The target is the putative 6-carboxy-5,6,7,8-tetrahydropterin synthase (queD) of Pyrococcus abyssi.

Target sequence (residues unprefixed): MKRVVSIKRRIYWTKEFDSSHFLELEYESKCRRLHGHTYRVEVEIEGEPNEHGMIFDFNHLSELIKTLDHKVIVSEKWVRYEEGYVLIEKNDKLLKLPRSEVVVIDKPNVTAEYIAEWISERILENAGENVREIRVRVWEDPRSYAEITLTLKPQGS

Starting antibody Fv (heavy chain H:, light chain L:, each numbered sequentially): VH: QVQLVESGGGVVQPGRSLRLSCTASGFTFSRYAMHWVRQAPAKGLEWVATISYDGSNKQYADSVKGRFTFSRDNSQDTLYLQLNSLRPEDTAVYYCAKVRYSGSWYFDYWGQGTMVTVSS VL: AIRMTQSPSSFSASTGDRVTITCRASQGISSYVAWYQQKSGKAPKFLIYAASTLQSGVPSRFSGSGSGTDFTLTINSLQSEDFATYYCQQYYSYPLTFGQGTRVEIT

In silico complex, binder last:
Amino acid sequence: MKRVVSIKRRIYWTKEFDSSHFLELEYESKCRRLHGHTYRVEVEIEGEPNEHGMIFDFNHLSELIKTLDHKVIVSEKWVRYEEGYVLIEKNDKLLKLPRSEVVVIDKPNVTAEYIAEWISERILENAGENVREIRVRVWEDPRSYAEITLTLKPQGS
Amino acid sequence: QVQLVESGGGVVQPGRSLRLSCTASGFTFSRYAMHWVRQAPAKGLEWVATISYDGSNKQYADSVKGRFTFSRDNSQDTLYLQLNSLRPEDTAVYYCAKVRYSGSWYFDYWGQGTMVTVSS
Amino acid sequence: AIRMTQSPSSFSASTGDRVTITCRASQGISSYVAWYQQKSGKAPKFLIYAASTLQSGVPSRFSGSGSGTDFTLTINSLQSEDFATYYCQQYYSYPLTFGQGTRVEIT
């Protein structure tokens, strides 16, 4: 090991989830209609093992993606709440769905880019100081993805 | 800049018909739901009708339902409101109005209005 | 249909006065209220959405508040260009409805 200059450690994790959404667009597009995808999320995390020998707990990633699965994902800007329901008003739609069937994200739209950003932020909330980088890719179909990379700086750097 | 220009108002006898038009510019017309709102002389505002961005969905106030027909031509950026079986209580300034965002139900831009007078 | 009741229907005020206009909904409508200003012979001008959010370009002397059934529009330090009729509008459900208007007149 004397010839090794440095060690870089990275974990990779992936899972599919099924969700429905629509986009707010100022132009005509089929994406303005409520429709579904089988999303694939890829997560890469670089860092050092913590006191348990893990860079990040894969069970947390699994639990996080489970909260998106079989849900309608909407922007918080489109919703109001009534007695256990979410009312969604946008693009000449009015939907009333049980709160448990809807994921409301704090993003202005529900593009793959914003879904990836939202996921990366949830991962960051549970990342220790041993984590240096979080990368999230969200695939809407087999050919295209959006990617977010968070590079983390130690407080005393 | 957003502009909405109404036309087609006039003076007519009860029971007659008029067709109002609204020409839009300064925004992508075919992406927005549009509305008509009217105001009787010295009175308040009354919502009249809504049409979806593609014209497939329409809603009317009960006071005009069955008599008024809202349509749009997205190739000409123009709205139409057909006013049939006009009554004296339909006398008003008619405004076309743009929603702030597609799917919102409040109006960030209004035309200057066109006057419809229904009297004997 | 949701009735929107404004009070007062009119009143006189002087430049510099603080003016408060109220709007009451016949049922709970959360914060789905917009406010408009209309000067004589002109189209309405959009001021506020979501009960309290000012449209860009609206002077900061205007403010809105309320949730549920009771809403207010406040003008702090009334200016000469603020003499007009003000309307609230609910956008909670169809049919869309307006208050009957409140006329602010110069003393």
């Amino acid at each position: 090991m004397k010839r090794v200059v440095s060690i870089k450690r990275r974990i990779y994790w992936t899972k599919e989830f099924d969700s429905s959404h629509f986009l707010e667009l100022e132009y005509e597009s089929k994406c303005r209609r409520l429709h579904g995808h089988t999303y694939r999320v890829e997560v890469e995390i670089e860092g050092e093992p913590n006191e348990h020998g893990m860079i990040f707990d894969f069970n947390h990633l699994s639990e996080l993606i489970k909260t998106l699965d079989h849900k309608v994902i909407v922007s918080e800007k489109w919703v109001r709440y009534e007695e256990g329901y979410v009312l969604i008003e946008k693009n000449d739609k009015l939907l009333k769905l049980p709160r448990s069937e809807v994921v409301v994200i704090d993003k202005p739209n529900v593009t793959a880019e914003y879904i990836a950003e939202w996921i990366s932020e949830r991962i960051l909330e549970n990342a220790g100081e041993n984590v240096r980088e979080i990368r999230v890719r969200v695939w809407e179909d087999p050919r295209s993805y959006a990617e977010i990379t968070l590079t983390l700086k130690p407080q005393g750097s | 800049q957003v502009q909405l220009v109404e036309s087609g108002g006039g003076v007519v006898q009860p029971g007659r018909s008029l067709r109002l038009s609204c020409t839009a510019s300064g925004f992508t017309f075919s992406r927005y739901a549009m509305h008509w709102v009217r105001q009787a002389p010295a009175k308040g505002l009354e919502w009249v009708a809504t049409i979806s961005y593609d014209g497939s969905n329409k809603q009317y106030a009960d006071s005009v339902k069955g008599r008024f027909t809202f349509s749009r031509d997205n190739s000409q950026d123009t709205l139409y409101l057909q006013l049939n079986s006009l009554r004296p209580e339909d006398t008003a300034v008619y405004y076309c109005a743009k929603v702030r965002y597609s799917g919102s139900w409040y109006f960030d831009y209004w035309g200057q209005g066109t006057m419809v007078t229904v009297s004997s | 249909a949701i009735r929107m009741t404004q009070s007062p229907s009119s009143f006189s005020a002087s430049t510099g006065d603080r003016v408060t206009i109220t709007c009451r909904a016949s049922q709970g409508i959360s914060s789905y209220v917009a406010w408009y200003q209309q000067k004589s012979g002109k189209a309405p001008k959009f001021l506020i959405y979501a009960a309290s959010t000012l449209q860009s370009g609206v002077p900061s002397r205007f403010s809105g508040s309320g949730s549920g059934t009771d809403f207010t529009l406040t003008i702090n330090s009334l200016q000469s260009e603020d003499f007009a009729t003000y309307y609230c509008q609910q956008y909670y459900s169809y049919p869309l409805t307006f208050g009957q208007g409140t006329r602010v007149e110069i003393t």

All structures and binding changes here are computed predictions, not laboratory measurements.

## Round 1: H:31, H:104, L:94

Once R to S at position H:31, S to D at H:104 and Y to S at L:94 are made, the binder is predicted to grip as poorly as the starting design, which remains the reference. Neither settles into a reliable pose, so these changes in CDR-H1, H3 and L3 cannot be read through contacts.

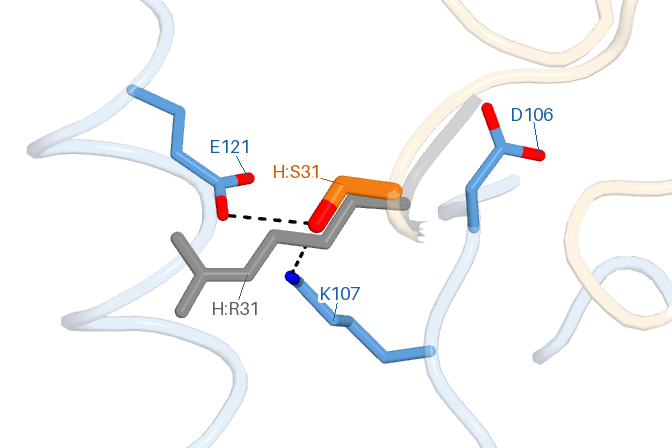
R to S at H:31 near D106, K107 and E121, with the old binder overlaid on the new pose (old side chain gray, new orange, target residues blue). Here and below, any dashes link polar atoms that lie close in one sampled model; the text counts only contacts that most of the models share.

## Round 2: H:50, H:100, H:104

With T to R at position H:50, R to Y at H:100 and S to D at H:104, the binder is expected to bind just as poorly. Adding positive charge to CDR-H2 while making CDR-H3 more aromatic and acidic yields no dependable placement. The mutations are dropped.

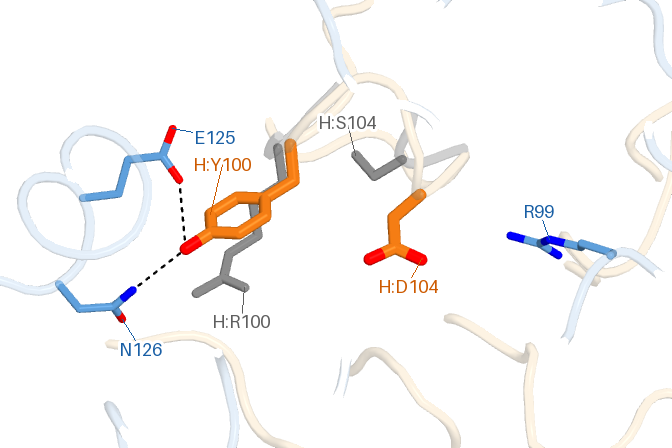
R to Y at H:100 and S to D at H:104 near R99, E125 and N126, with the old binder overlaid on the new pose.

## Round 3: H:33, H:100

For A to R at position H:33 with R to Y at H:100, the predicted verdict is neutral. In effect an arginine moves from CDR-H3 to CDR-H1, but the pose stays uncertain and the reference stands.

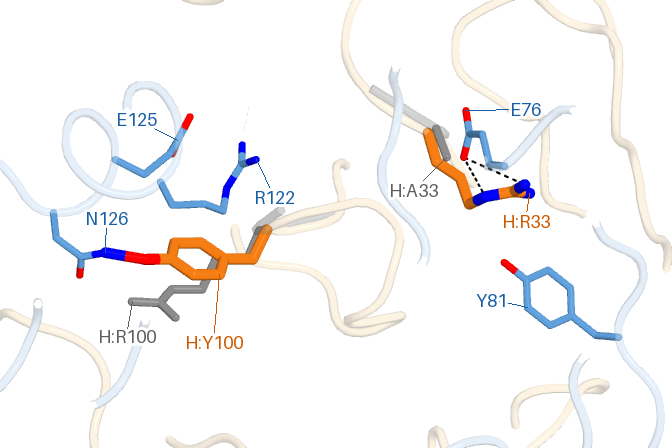
Overlay of A to R at H:33 and R to Y at H:100, with E76, Y81, R122 and E125.

## Round 4: H:102

S to Y at position H:102 moves predicted binding in neither direction. Replacing this small CDR-H3 side chain with a large aromatic one does not define an interface, and serine stays.

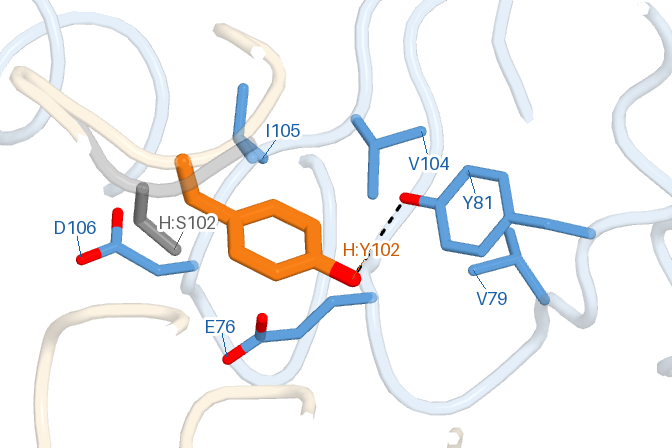
Overlay of S to Y at H:102, with E76, V79, Y81, V104 and D106.

## Round 5: H:57, H:100

Following N to K at position H:57 and R to W at H:100, predicted affinity increases greatly. This design becomes the reference.

A defined pose now appears. In CDR-H2, H:K57 forms a salt bridge with E76 and hydrogen bonds to the backbone of E76 and V79. In CDR-H3, H:W100 lies against the helical residues L64, T67, W118 and R122, and hydrogen bonds to E125 and, through its backbone, R122. A long cation suits the acidic site and an indole suits the partly nonpolar one, but neither mutation can take the credit alone.

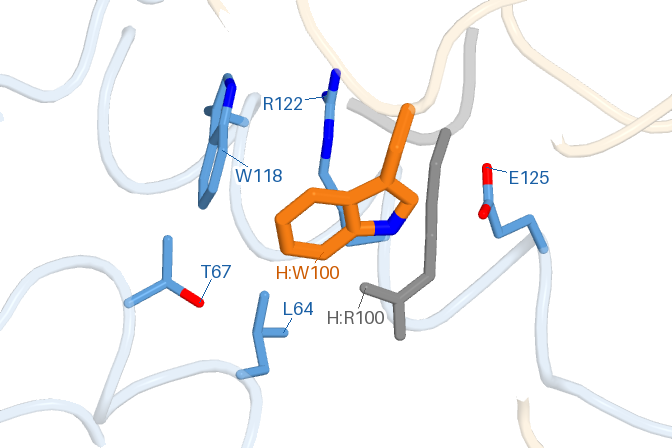
Overlay of R to W at H:100, with L64, T67, W118, R122 and E125.

## Round 6: H:32, H:53, H:100, H:101

The mutant with Y to H at position H:32, Y to V at H:53, W to Q at H:100 and Y to I at H:101 is predicted to bind far less avidly. It is discarded.

In the reference, H:Y32 touches R122 and hydrogen bonds to E125, while H:Y53 rests on E76, K77, D106 and K107. H:W100 covers the patch around W118, and H:Y101 meets V103 and W118. With all four replaced, no reliable pose remains. The lost aromatic surface is the likely cause, though each position's share is unknown.

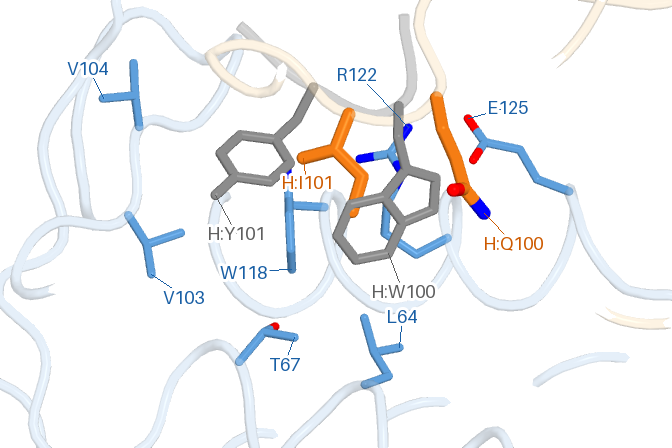
W to Q at H:100 and Y to I at H:101, with L64, T67, V103, W118 and R122.

## Round 7: H:31, H:57, H:100, H:104, L:50

Once R to S at position H:31, K to N at H:57, W to R at H:100, S to D at H:104 and A to D at L:50 are made, the binder is predicted to grip far more tightly. This is the new reference.

H:R31 holds a positive charge near K107, whereas H:S31 hydrogen bonds to K107 and E121, with a backbone bond to R122. Relief of that repulsion plausibly helps. The reversions at H:57 and H:100 give up the salt bridge and indole packing, leaving hydrogen bonds to E76 and R122. H:D104 only grazes R99, and L:50 makes no lasting contact before or after.

Round 1 has the same heavy chain without the gain, so the light chain matters. Gaining L:D50, keeping L:Y94 or both may contribute, in a way the contacts do not explain.

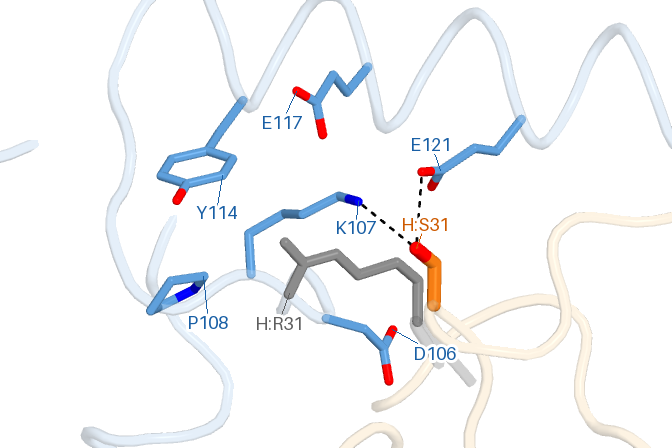
R to S at H:31, with D106, K107, P108 and E121.

## Round 8: H:50, H:100, L:50

With T to R at position H:50, R to Y at H:100 and D to K at L:50, the binder is expected to bind slightly less tightly. The reference is kept.

H:Y100 adds packing against L64, R122 and E125. H:R50 brushes E76, which threonine does not steadily reach, and L:K50 stays off the target. Meanwhile H:N57 loses its bond to E76 and H:Y101 leaves L64. These losses may outweigh the new packing, but no single mutation can be blamed.

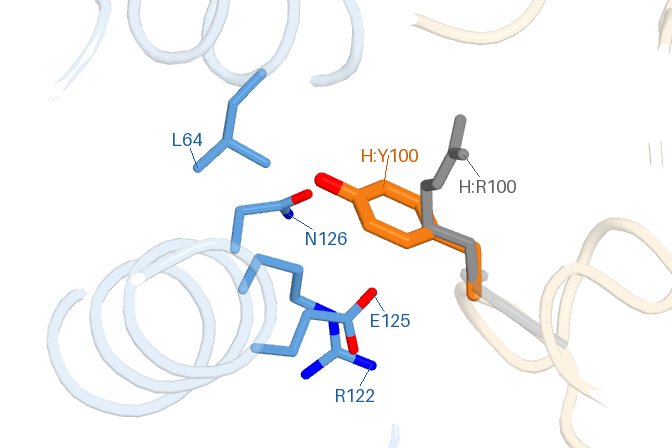
R to Y at H:100, with L64, R122, E125 and N126.

## Round 9: H:28, H:100

For T to V at position H:28 with R to W at H:100, the computed verdict is roughly neutral, and neither is kept.

Valine rests on E121 as threonine does, suggesting the hydroxyl is dispensable. Tryptophan again covers L64, T67, W118 and R122, but H:Y101 shifts from L64 and T67 to V103 and V104, and H:N57 releases E76. Contacts seem to be traded more than added.

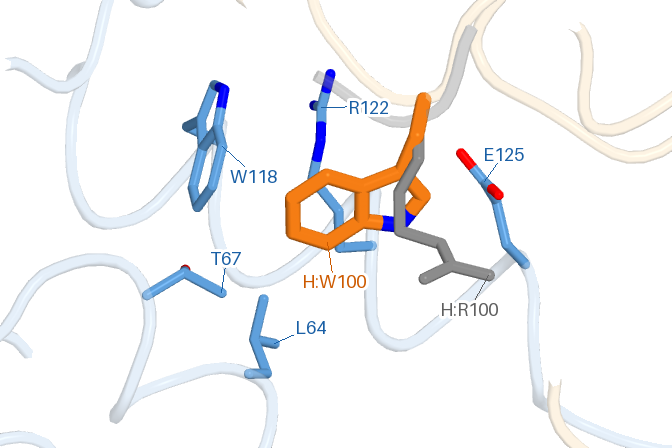
R to W at H:100, with L64, T67, W118, R122 and E125.

## Round 10: H:100

R to W at position H:100, on its own, leaves predicted binding about level. Arginine stays.

The indole fills the same patch and hydrogen bonds to E125, while the backbone bond to R122 persists. However, H:Y32 no longer packs against E125 and H:N57 again loses E76. In this background, a more extensively packed side chain brings no clear net benefit.

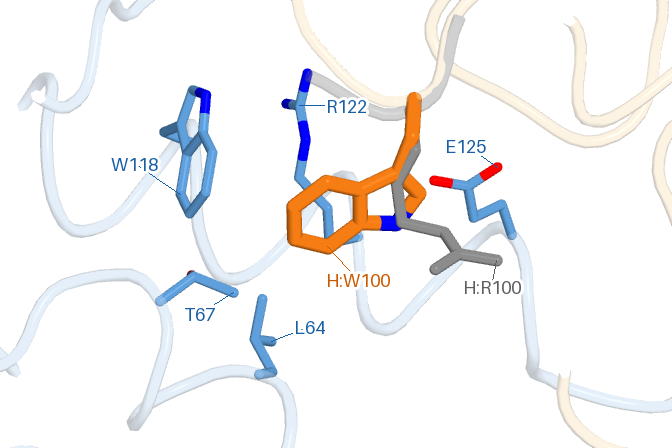
R to W at H:100 beside L64, T67, W118, R122 and E125.

## Round 11: H:57, H:103

Following N to K at position H:57 and G to N at H:103, modelled affinity increases slightly. Both mutations enter the reference.

H:K57 restores the salt bridge to E76 and the bonds to the backbone of E76 and V79. H:N103 keeps glycine's backbone bond to R99, while its side chain meets Y81 and V104, and it hydrogen bonds to the backbone of V102 and V104. An amide suits such exposed strand backbone because it can both donate and accept. H:Y53 and H:S56 lose contact with K77, which may limit the gain.

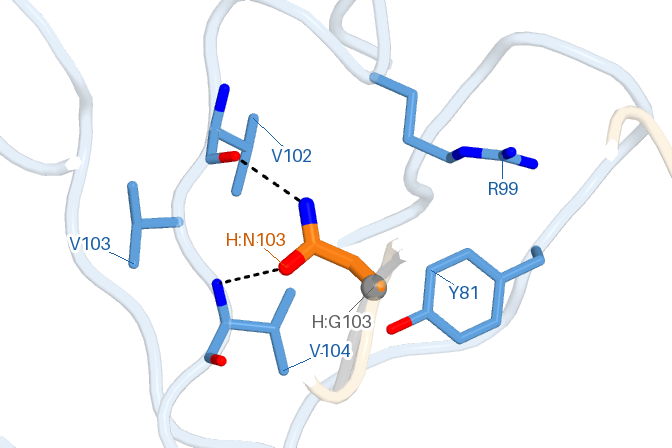
G to N at H:103, with Y81, R99, V102, V103 and V104.

## Round 12: H:100

The mutant with R to K at position H:100 is predicted to bind much as the reference does, and is not adopted.

Here arginine only skims R122 and E125. Lysine lies against R122 and bonds to it through the backbone, while H:S102 loses its bond to D106 and gains one to Y81. The charge is conserved, and the position again appears tolerant.

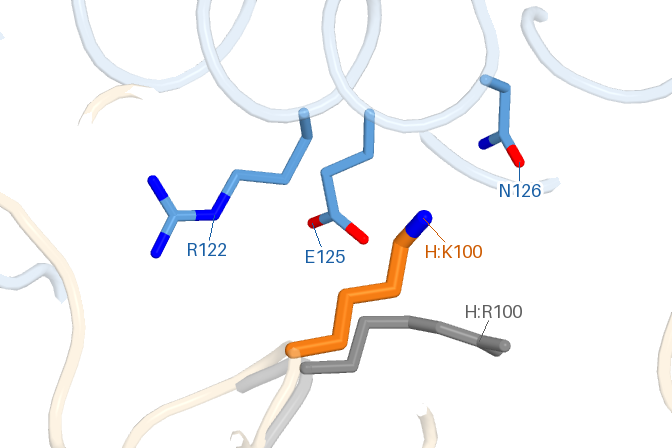
R to K at H:100, with R122, E125 and N126.

## Round 13: H:57, H:103, L:50

Once K to R at position H:57, N to G at H:103 and D to A at L:50 are made, the binder is expected to grip about as tightly. The reference is unchanged.

Arginine reproduces lysine's contacts with E76 and V79, so either cation seems to serve. Glycine keeps only the backbone bond to R99, but H:Y53 and H:S56 regain K77, perhaps in compensation. L:50 still has no stable contact, and its aspartate appears dispensable in this combination.

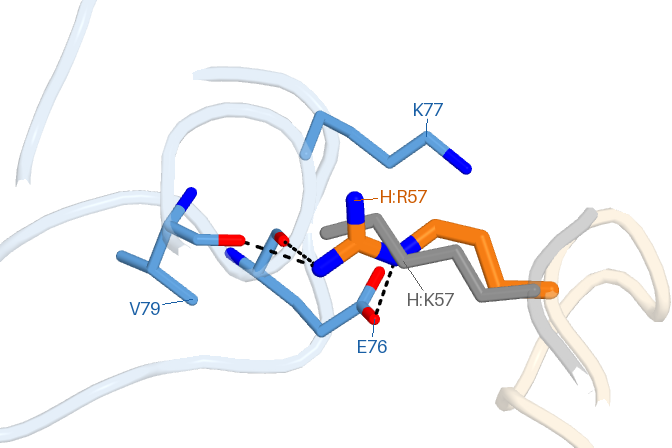
K to R at H:57, with E76, K77 and V79.

## Round 14: H:28

With T to K at position H:28, the binder is expected to bind about as tightly as the reference. Threonine stays.

Lysine keeps the packing against E121 and adds a salt bridge to it, but also brings positive charge close to K107. The attraction and repulsion may cancel.

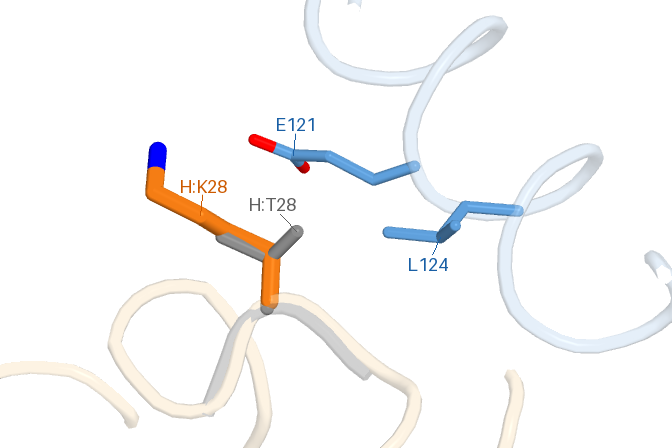
T to K at H:28, with E121 and L124.

## What the predictions favor

The best design comes from round 11 and is predicted to bind far better than the start. Its changed residues are H:S31, H:K57, H:N103, H:D104 and L:D50.

Final sequence: VH: QVQLVESGGGVVQPGRSLRLSCTASGFTFSSYAMHWVRQAPAKGLEWVATISYDGSKKQYADSVKGRFTFSRDNSQDTLYLQLNSLRPEDTAVYYCAKVRYSNDWYFDYWGQGTMVTVSS VL: AIRMTQSPSSFSASTGDRVTITCRASQGISSYVAWYQQKSGKAPKFLIYDASTLQSGVPSRFSGSGSGTDFTLTINSLQSEDFATYYCQQYYSYPLTFGQGTRVEIT

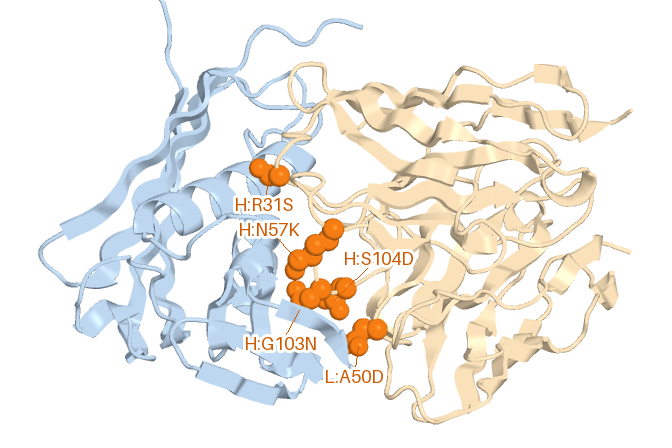
The final complex, with the target pale blue, the binder pale orange and side chains that differ from the start as orange spheres.

The predictions favor an interface led by the heavy chain and built on aromatics: H:Y32 on R122 and E125, H:Y53 on E76, D106 and K107, and H:Y101 on T67 and W118. H:W105, L:Y32, L:Y91 and L:Y92 gather around R99, and H:K98 pairs with E125, although no round varies these.

Around that core, they favor a small polar residue at H:31 between K107 and E121, and lysine or arginine at H:57 facing E76. H:S102 and H:N103 supply hydrogen bonds to the target strand at V102 to V104, though glycine also serves at H:103. These preferences are inferred mostly from combined mutations. Once the pose is established, H:100 accepts R, K or W, and H:28 accepts T, V or K.

The predictions argue against stripping several interface aromatics at once and, more mildly, against combining H:R50, H:Y100 and L:K50. They also show no benefit from positive charge beside K107, even when it reaches E121.